The target is holo-[acyl-carrier-protein] synthase from Bacillota.

Target sequence: MYKIGVDMTTVSRIEKSSEKPNFLAHVFTQRELDAFYHRDKPKFASLAANFAAKEAFSKALGTGIRAFGFNDVEILRDELGAPYFNFYGKAAEIVSLGGYSAQVSLSHEGDTAIAMVLLEKTKNIINL

Starting minibinder: GEREARRLAEEVKEEIEALLADPDVTIEEIAEVLDELVDVAEEVAEASGDPADQKTWKDVEFVSSYVDIKGGNVDKEEVLEYGRDLAEKLAQ

Predicted starting complex, target first:
Amino acid sequence: MYKIGVDMTTVSRIEKSSEKPNFLAHVFTQRELDAFYHRDKPKFASLAANFAAKEAFSKALGTGIRAFGFNDVEILRDELGAPYFNFYGKAAEIVSLGGYSAQVSLSHEGDTAIAMVLLEKTKNIINL
Amino acid sequence: GEREARRLAEEVKEEIEALLADPDVTIEEIAEVLDELVDVAEEVAEASGDPADQKTWKDVEFVSSYVDIKGGNVDKEEVLEYGRDLAEKLAQ
């Protein structure tokens, strides 16, 4: 069984929101911030893509924004540059109990970032 | 002080409840009331020094920013209900 979520996020809106105290820490994990911060400022296109991924994940689940904190959903890049999820807190609980594996694809152009999330429920693993 | 800030939180909660009852509520009205709630949440958290109020303030900042980022794509009822519940926590 598969579920799909997609979201588009405006990069400049993420940048504007980052001017508010604590916004970045409320939405992004420290590892995301460390990975997507160039010395003196965030890489906002990458952060906007990660925000879109967190939203797309929420849409795929159908849970809305209250079921978990956005910093419970972490998107990093592997050695080939491919995005992957880590889950914490309530997001981890939902994924584990639901038996989901999650895949994500990201893109950005100009002021727009997009994320697509595919959730696969592997029922055969949890039938035992 | 703390008591005055919590009274303001109750007033903002009542405003949000009025918006929940309004079938013609706009995103601009929602963004405005949540921005007001951010200011009140900051006052409560600073006056009380309570970690629970600090967490509520952070949650209010998130939902306010979420509305600013998503605009017309937001679920109006969801964000208003969340804002109301956060305002209720601040009023206590």

All structures and binding effects here are inferred by computation, and none has been measured.

## Variant 1: positions 47, 71 and 89

We start with three binder swaps, A47->L, G71->L and K89->A. A47 and K89 make no lasting contact with the target, while G71, in a loop, just grazes its R13.

Computed binding goes up, and this variant becomes the parent sequence. L71 rests against R13, while the other two still make no contact. Leucine covering the arginine's hydrocarbon stem is a plausible gain, though the three swaps cannot be separated.

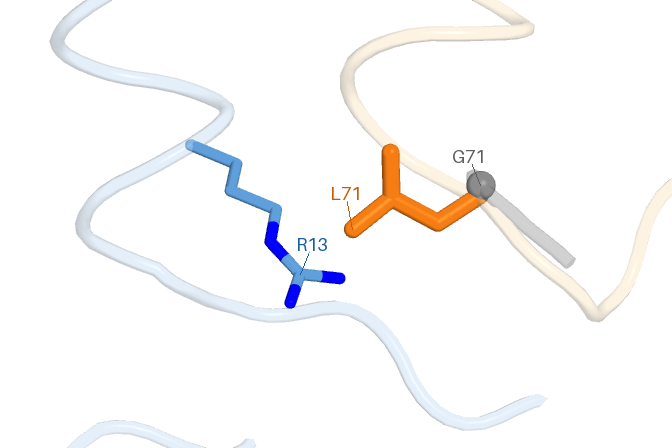
G71->L beside R13, with the old side chain gray, the new one orange and the target blue. Here and below, any dashes link polar atoms that lie close in one sampled model; the discussion ignores those that don't recur across predictions.

## Variant 2: positions 58, 61 and 82

Next come K58->A, E61->K and Y82->H. K58 touches the target's N22, and Y82 its R66. E61 lies against target K20 and hydrogen-bonds to N22 and the backbone of N22 and F23.

The modelled interaction gets far weaker. No reliable binding arrangement emerges, so we cannot read new contacts. Reversing the charge of so well connected a glutamate is one suspect.

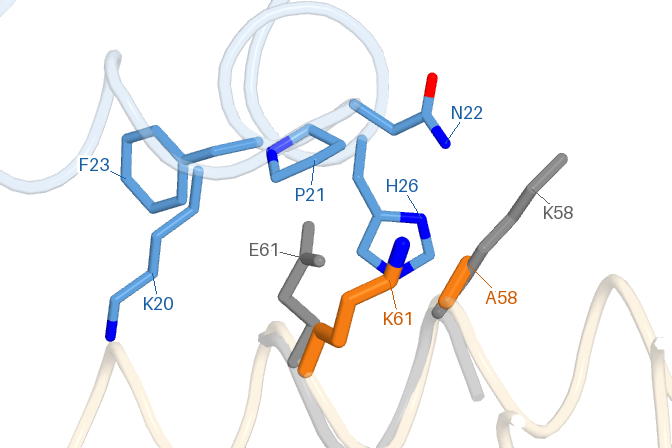
E61->K and K58->A, with target K20, N22, F23 and H26.

## Variant 3: position 65

S65->K replaces a small residue in the binder's third helix that hydrogen-bonds to target K20 and touches F23.

This swap is predicted to impair binding severely. The lysine brings its positive charge close to K20, and the binder's E61 loses its hold on K20 and its bonds to N22. Repulsion and crowding probably both contribute.

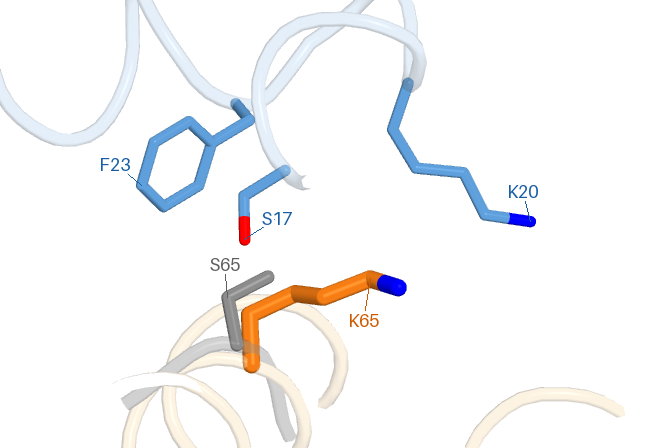
S65->K, with target S17, K20 and F23.

## Variant 4: positions 61 and 70

Now take E61->H with K70->E. E61 holds the target's K20 to F23 stretch, while K70 forms a salt bridge with target D7 and a hydrogen bond to the M8 backbone.

The pair scores far below the parent sequence. H61 touches target H26 instead of making the old hydrogen bonds, and E70 puts a negative charge near D7. Either could be costly.

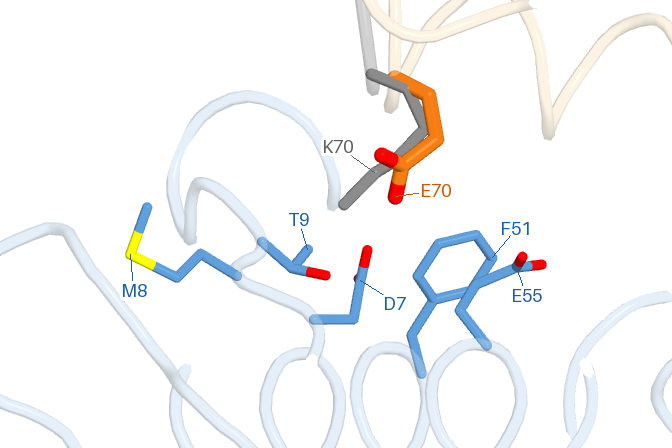
K70->E, with target D7, M8, T9 and E55.

## Variant 5: position 68

D68->W exchanges an aspartate, salt-bridged to the target's K20, for a bulky aromatic.

Computed binding goes down. The tryptophan only brushes target R13, and the binder's L71 loses its contact there. A charge pair seems to have been traded for very little.

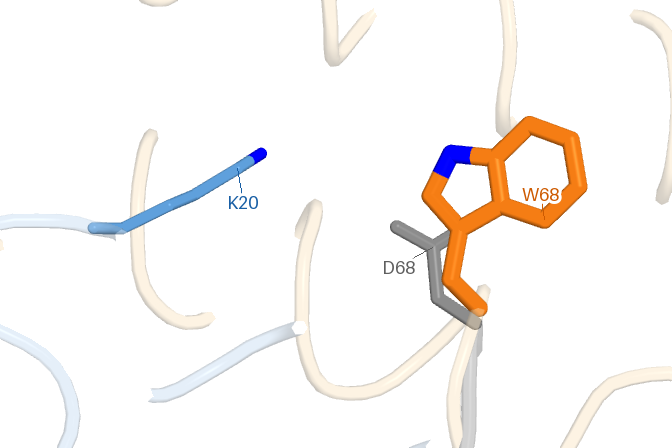
D68->W, with target K20.

## Variant 6: position 82

In the binder's fourth helix, Y82->K replaces the tyrosine lying against target R66.

Here the modelled interaction weakens sharply. K82 finds no lasting partner, and the binder's D85 loses its salt bridge to R66. A flexible, positive side chain is probably a poor neighbour for that arginine.

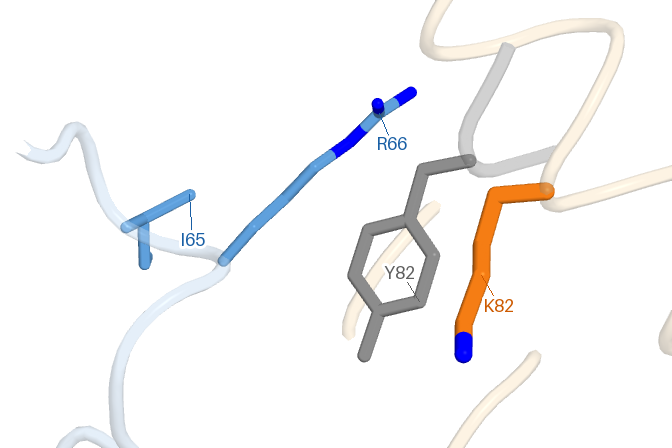
Y82->K, with target I65 and R66.

## Variant 7: position 82

Y82->D puts a negative charge in place of the same ring, next to target R66.

Computed binding falls a long way. D82 touches R66, but the arginine now pairs with the binder's D59 instead of D85. Since both charges fare badly, the tyrosine's broad surface is probably what counts.

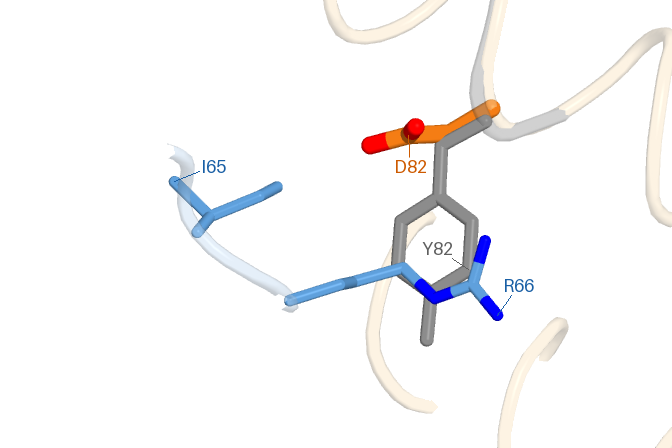
Y82->D, with target I65 and R66.

## Variant 8: positions 66 and 70

Consider Y66->N and K70->N. Y66 nestles among the target's F51, E55 and I65, hydrogen-bonding to E55, while K70 engages D7 and M8.

The variant scores far below the parent sequence, and the model cannot place it on the target with confidence. Asparagine is likely too short to reproduce either set of contacts.

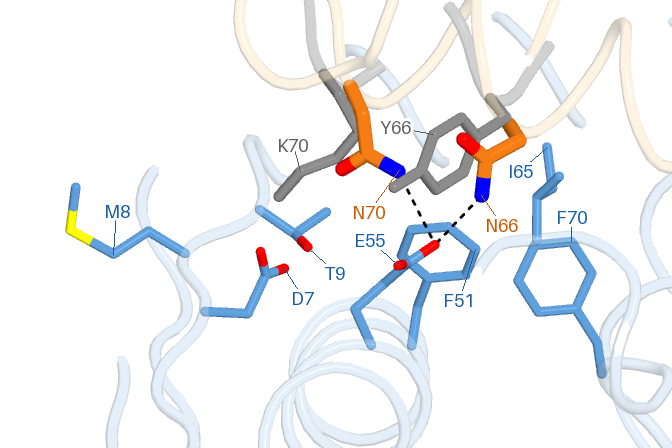
Y66->N and K70->N, with target D7, M8, F51, E55 and I65.

## Variant 9: positions 71 and 82

L71->K and Y82->Q alter two residues that each lean on a target arginine, R13 and R66 respectively.

Together they are predicted to impair binding greatly. K71 still touches R13 but brings a like charge, and Q82 reaches target I65 and R66. Repulsion, loss of the ring, or both may be responsible.

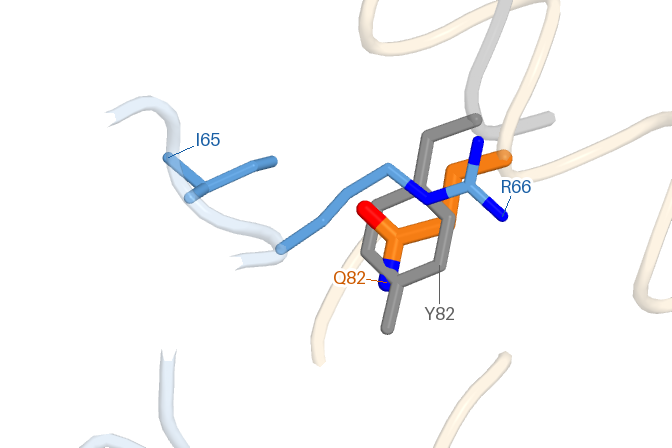
Y82->Q, with target I65 and R66.

## Variant 10: positions 58, 66 and 69

This variant combines K58->N, Y66->M and I69->D. K58 touches target N22, and Y66 meets F51, E55 and I65. I69 sits among the target's R13, I14, S17, F23 and F51, its backbone hydrogen-bonded to R13.

Computed binding drops steeply, leaving no dependable picture of the complex. Burying an aspartate in a largely hydrophobic pocket should be expensive, and methionine lacks the tyrosine's hydroxyl, but neither swap is tested alone.

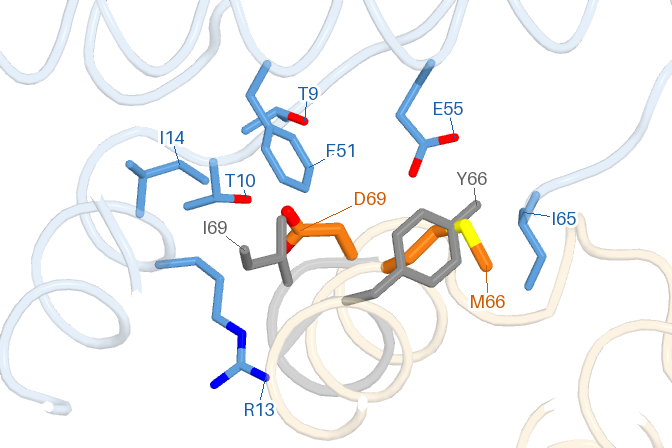
I69->D and Y66->M, with target R13, I14, F51, E55 and I65.

## Variant 11: positions 65 and 78

Next are S65->D and E78->S. S65 contacts target K20 and F23, while E78 lies along G64 and I65 and hydrogen-bonds to the I65 backbone.

The modelled interaction gets weaker. D65 gains a salt bridge to K20, but S78 no longer reaches the target. The binder's E61 also loses contacts, as it does with lysine at 65, suggesting that this spot suits something small and neutral.

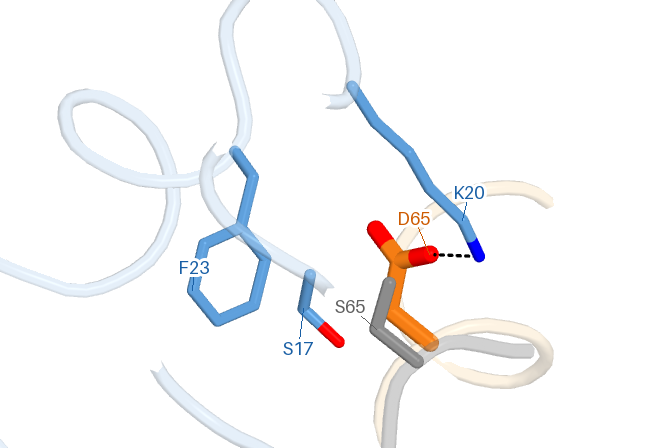
S65->D, with target S17, K20 and F23.

## Variant 12: positions 62 and 71

F62->K comes with L71->V. The phenylalanine fits against the target's H26, V27 and F70, and the leucine against R13.

This pair scores well below the parent sequence, a large loss. K62 shifts toward target I65 and F70, hydrogen-bonding to the backbone of I65 and F68, while V71 keeps R13. The likelier cost is exchanging a ring for a charge on a hydrophobic patch.

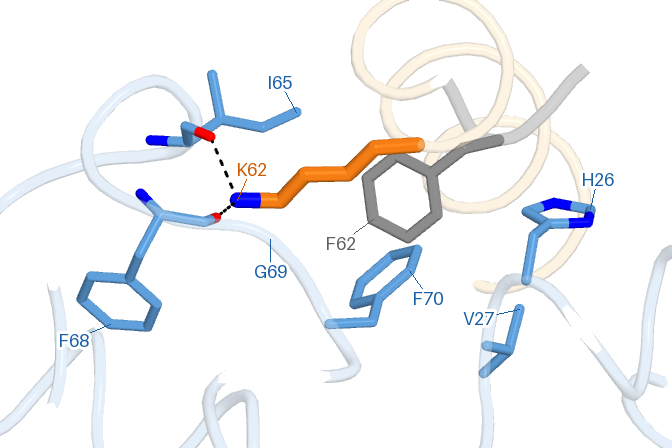
F62->K, with target H26, V27, I65, F68 and F70.

## Variant 13: positions 58, 65 and 69

Now we have K58->G, S65->D and I69->N. K58 touches target N22, S65 meets K20 and F23, and I69 fills the pocket by I14, F23 and F51.

Computed binding goes down heavily. Polar contacts do appear: the G58 backbone with target H26, D65 with K20, and N69 with S17 and the I14 backbone. But N69 leaves both phenylalanines, and those bonds probably cannot replace the hydrophobic fit. Glycine may also loosen the helix.

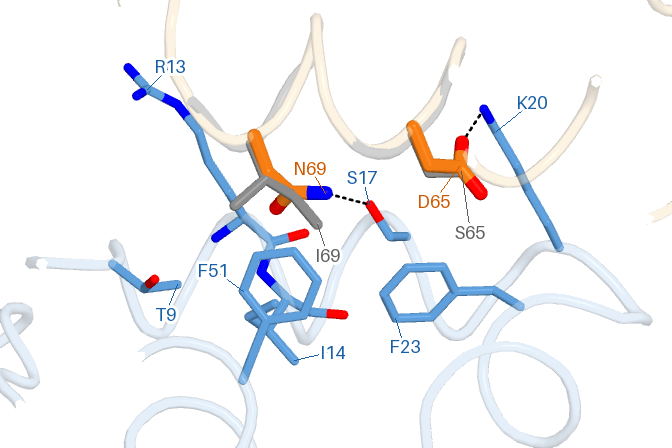
I69->N and S65->D, with target I14, S17, K20, F23 and F51.

## Variant 14: positions 62 and 81

In F62->I and E81->Q, the first residue covers target H26, V27 and F70, while the second only skims R66.

The modelled interaction becomes much weaker. I62 keeps H26 and F70 but misses V27, and Q81 has no lasting contact. Given E81's marginal role, this hints that position 62 needs a ring's reach as well as hydrophobicity.

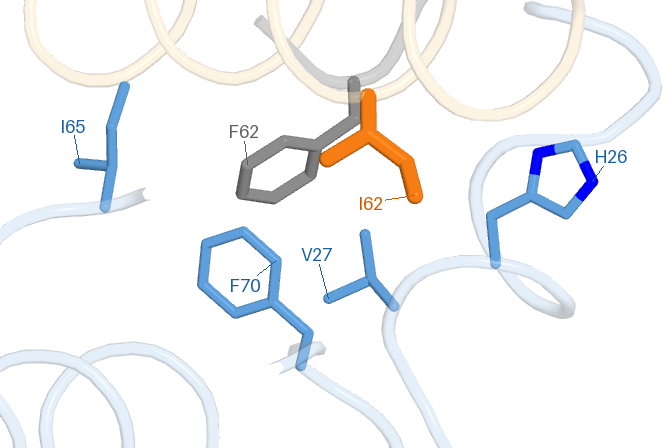
F62->I, with target H26, V27 and F70.

## Variant 15: positions 58 and 62

K58->A and F62->Y change the residues facing target N22 and the H26, V27 and F70 patch, respectively.

Computed binding is essentially unchanged, and we keep the parent sequence. A58 still touches N22, and Y62 retains the phenylalanine's partners. That fits an aromatic preference at 62 and suggests the lysine at 58 is dispensable.

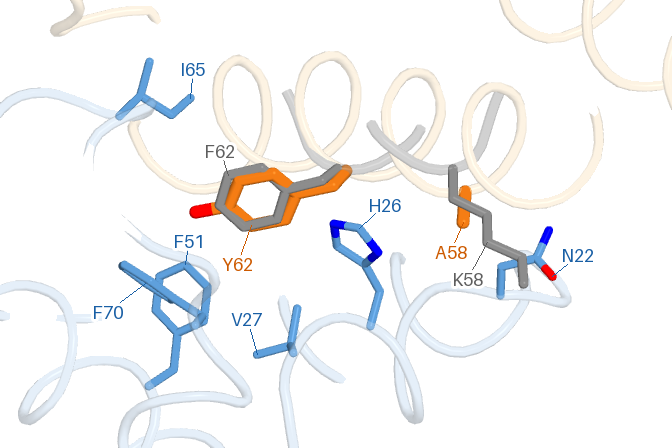
F62->Y and K58->A, with target N22, H26, V27 and F70.

## Variant 16: position 70

K70->Y replaces the lysine that pairs with target D7 and hydrogen-bonds to the M8 backbone.

The swap is predicted to improve binding, giving us a new parent sequence. Y70 hydrogen-bonds to the target's D7 and T9 and lays its ring against D7, F51 and E55. Added surface contact, with a hydroxyl for the polar partners, apparently outweighs the salt bridge.

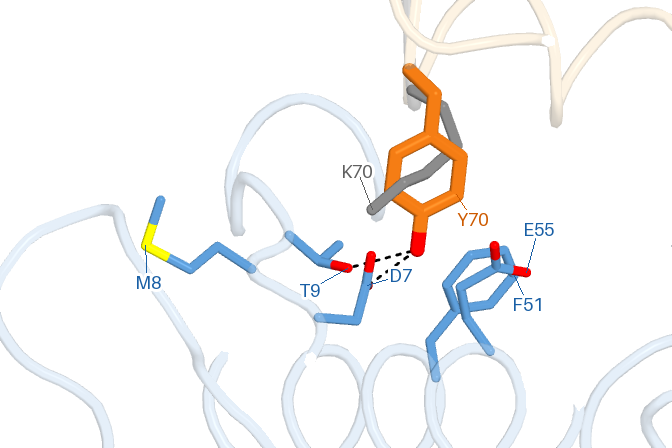
K70->Y, with target D7, T9, F51 and E55.

## Variant 17: positions 25 and 55

V25->A lies in a binder loop and K55->E in its third helix. Neither original residue stays in touch with the target.

The variant scores above the parent sequence and is carried forward. Neither new residue engages the target, and the binder's F62 loses its contact with H26, so the contacts do not explain the gain.

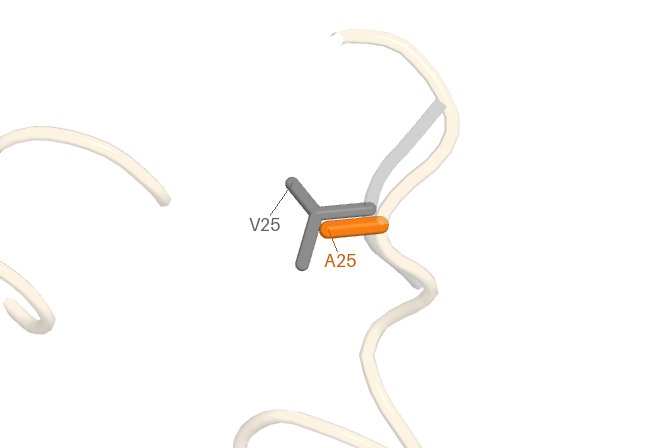
V25->A, with no target residue near enough to be drawn.

## What the target favors

The best design carries V25->A, A47->L, K55->E, K70->Y, G71->L and K89->A. Its computed binding is far above the start, with a confidently predicted interface.

Final sequence: GEREARRLAEEVKEEIEALLADPDATIEEIAEVLDELVDVAEEVAELSGDPADQETWKDVEFVSSYVDIYLGNVDKEEVLEYGRDLAEALAQ

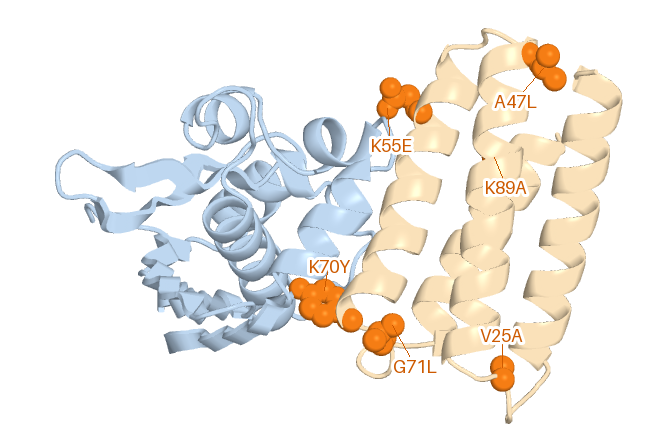
The final complex, target pale blue and binder pale orange, with side chains changed from the start as orange spheres.

The predictions favor an interface carried by the binder's third helix. They call for an aromatic at 62 against target V27 and F70, and a hydrophobic I69 among I14, F23 and F51. Tyrosines at 66 and 70 combine ring contact with hydrogen bonds to target E55 and D7. Acidic E61 and D68 flank a small S65 around target K20, while L71 covers R13. From the fourth helix, E78, Y82 and D85 hold the target's I65 and R66.

The evidence is firmest at 65, 68, 70 and 82, where swaps are tested alone. The predictions argue against like charges near target K20, R13 or D7, against polar residues at 69, and against giving up the rings at 62, 66 or 82, even when a new polar contact is on offer.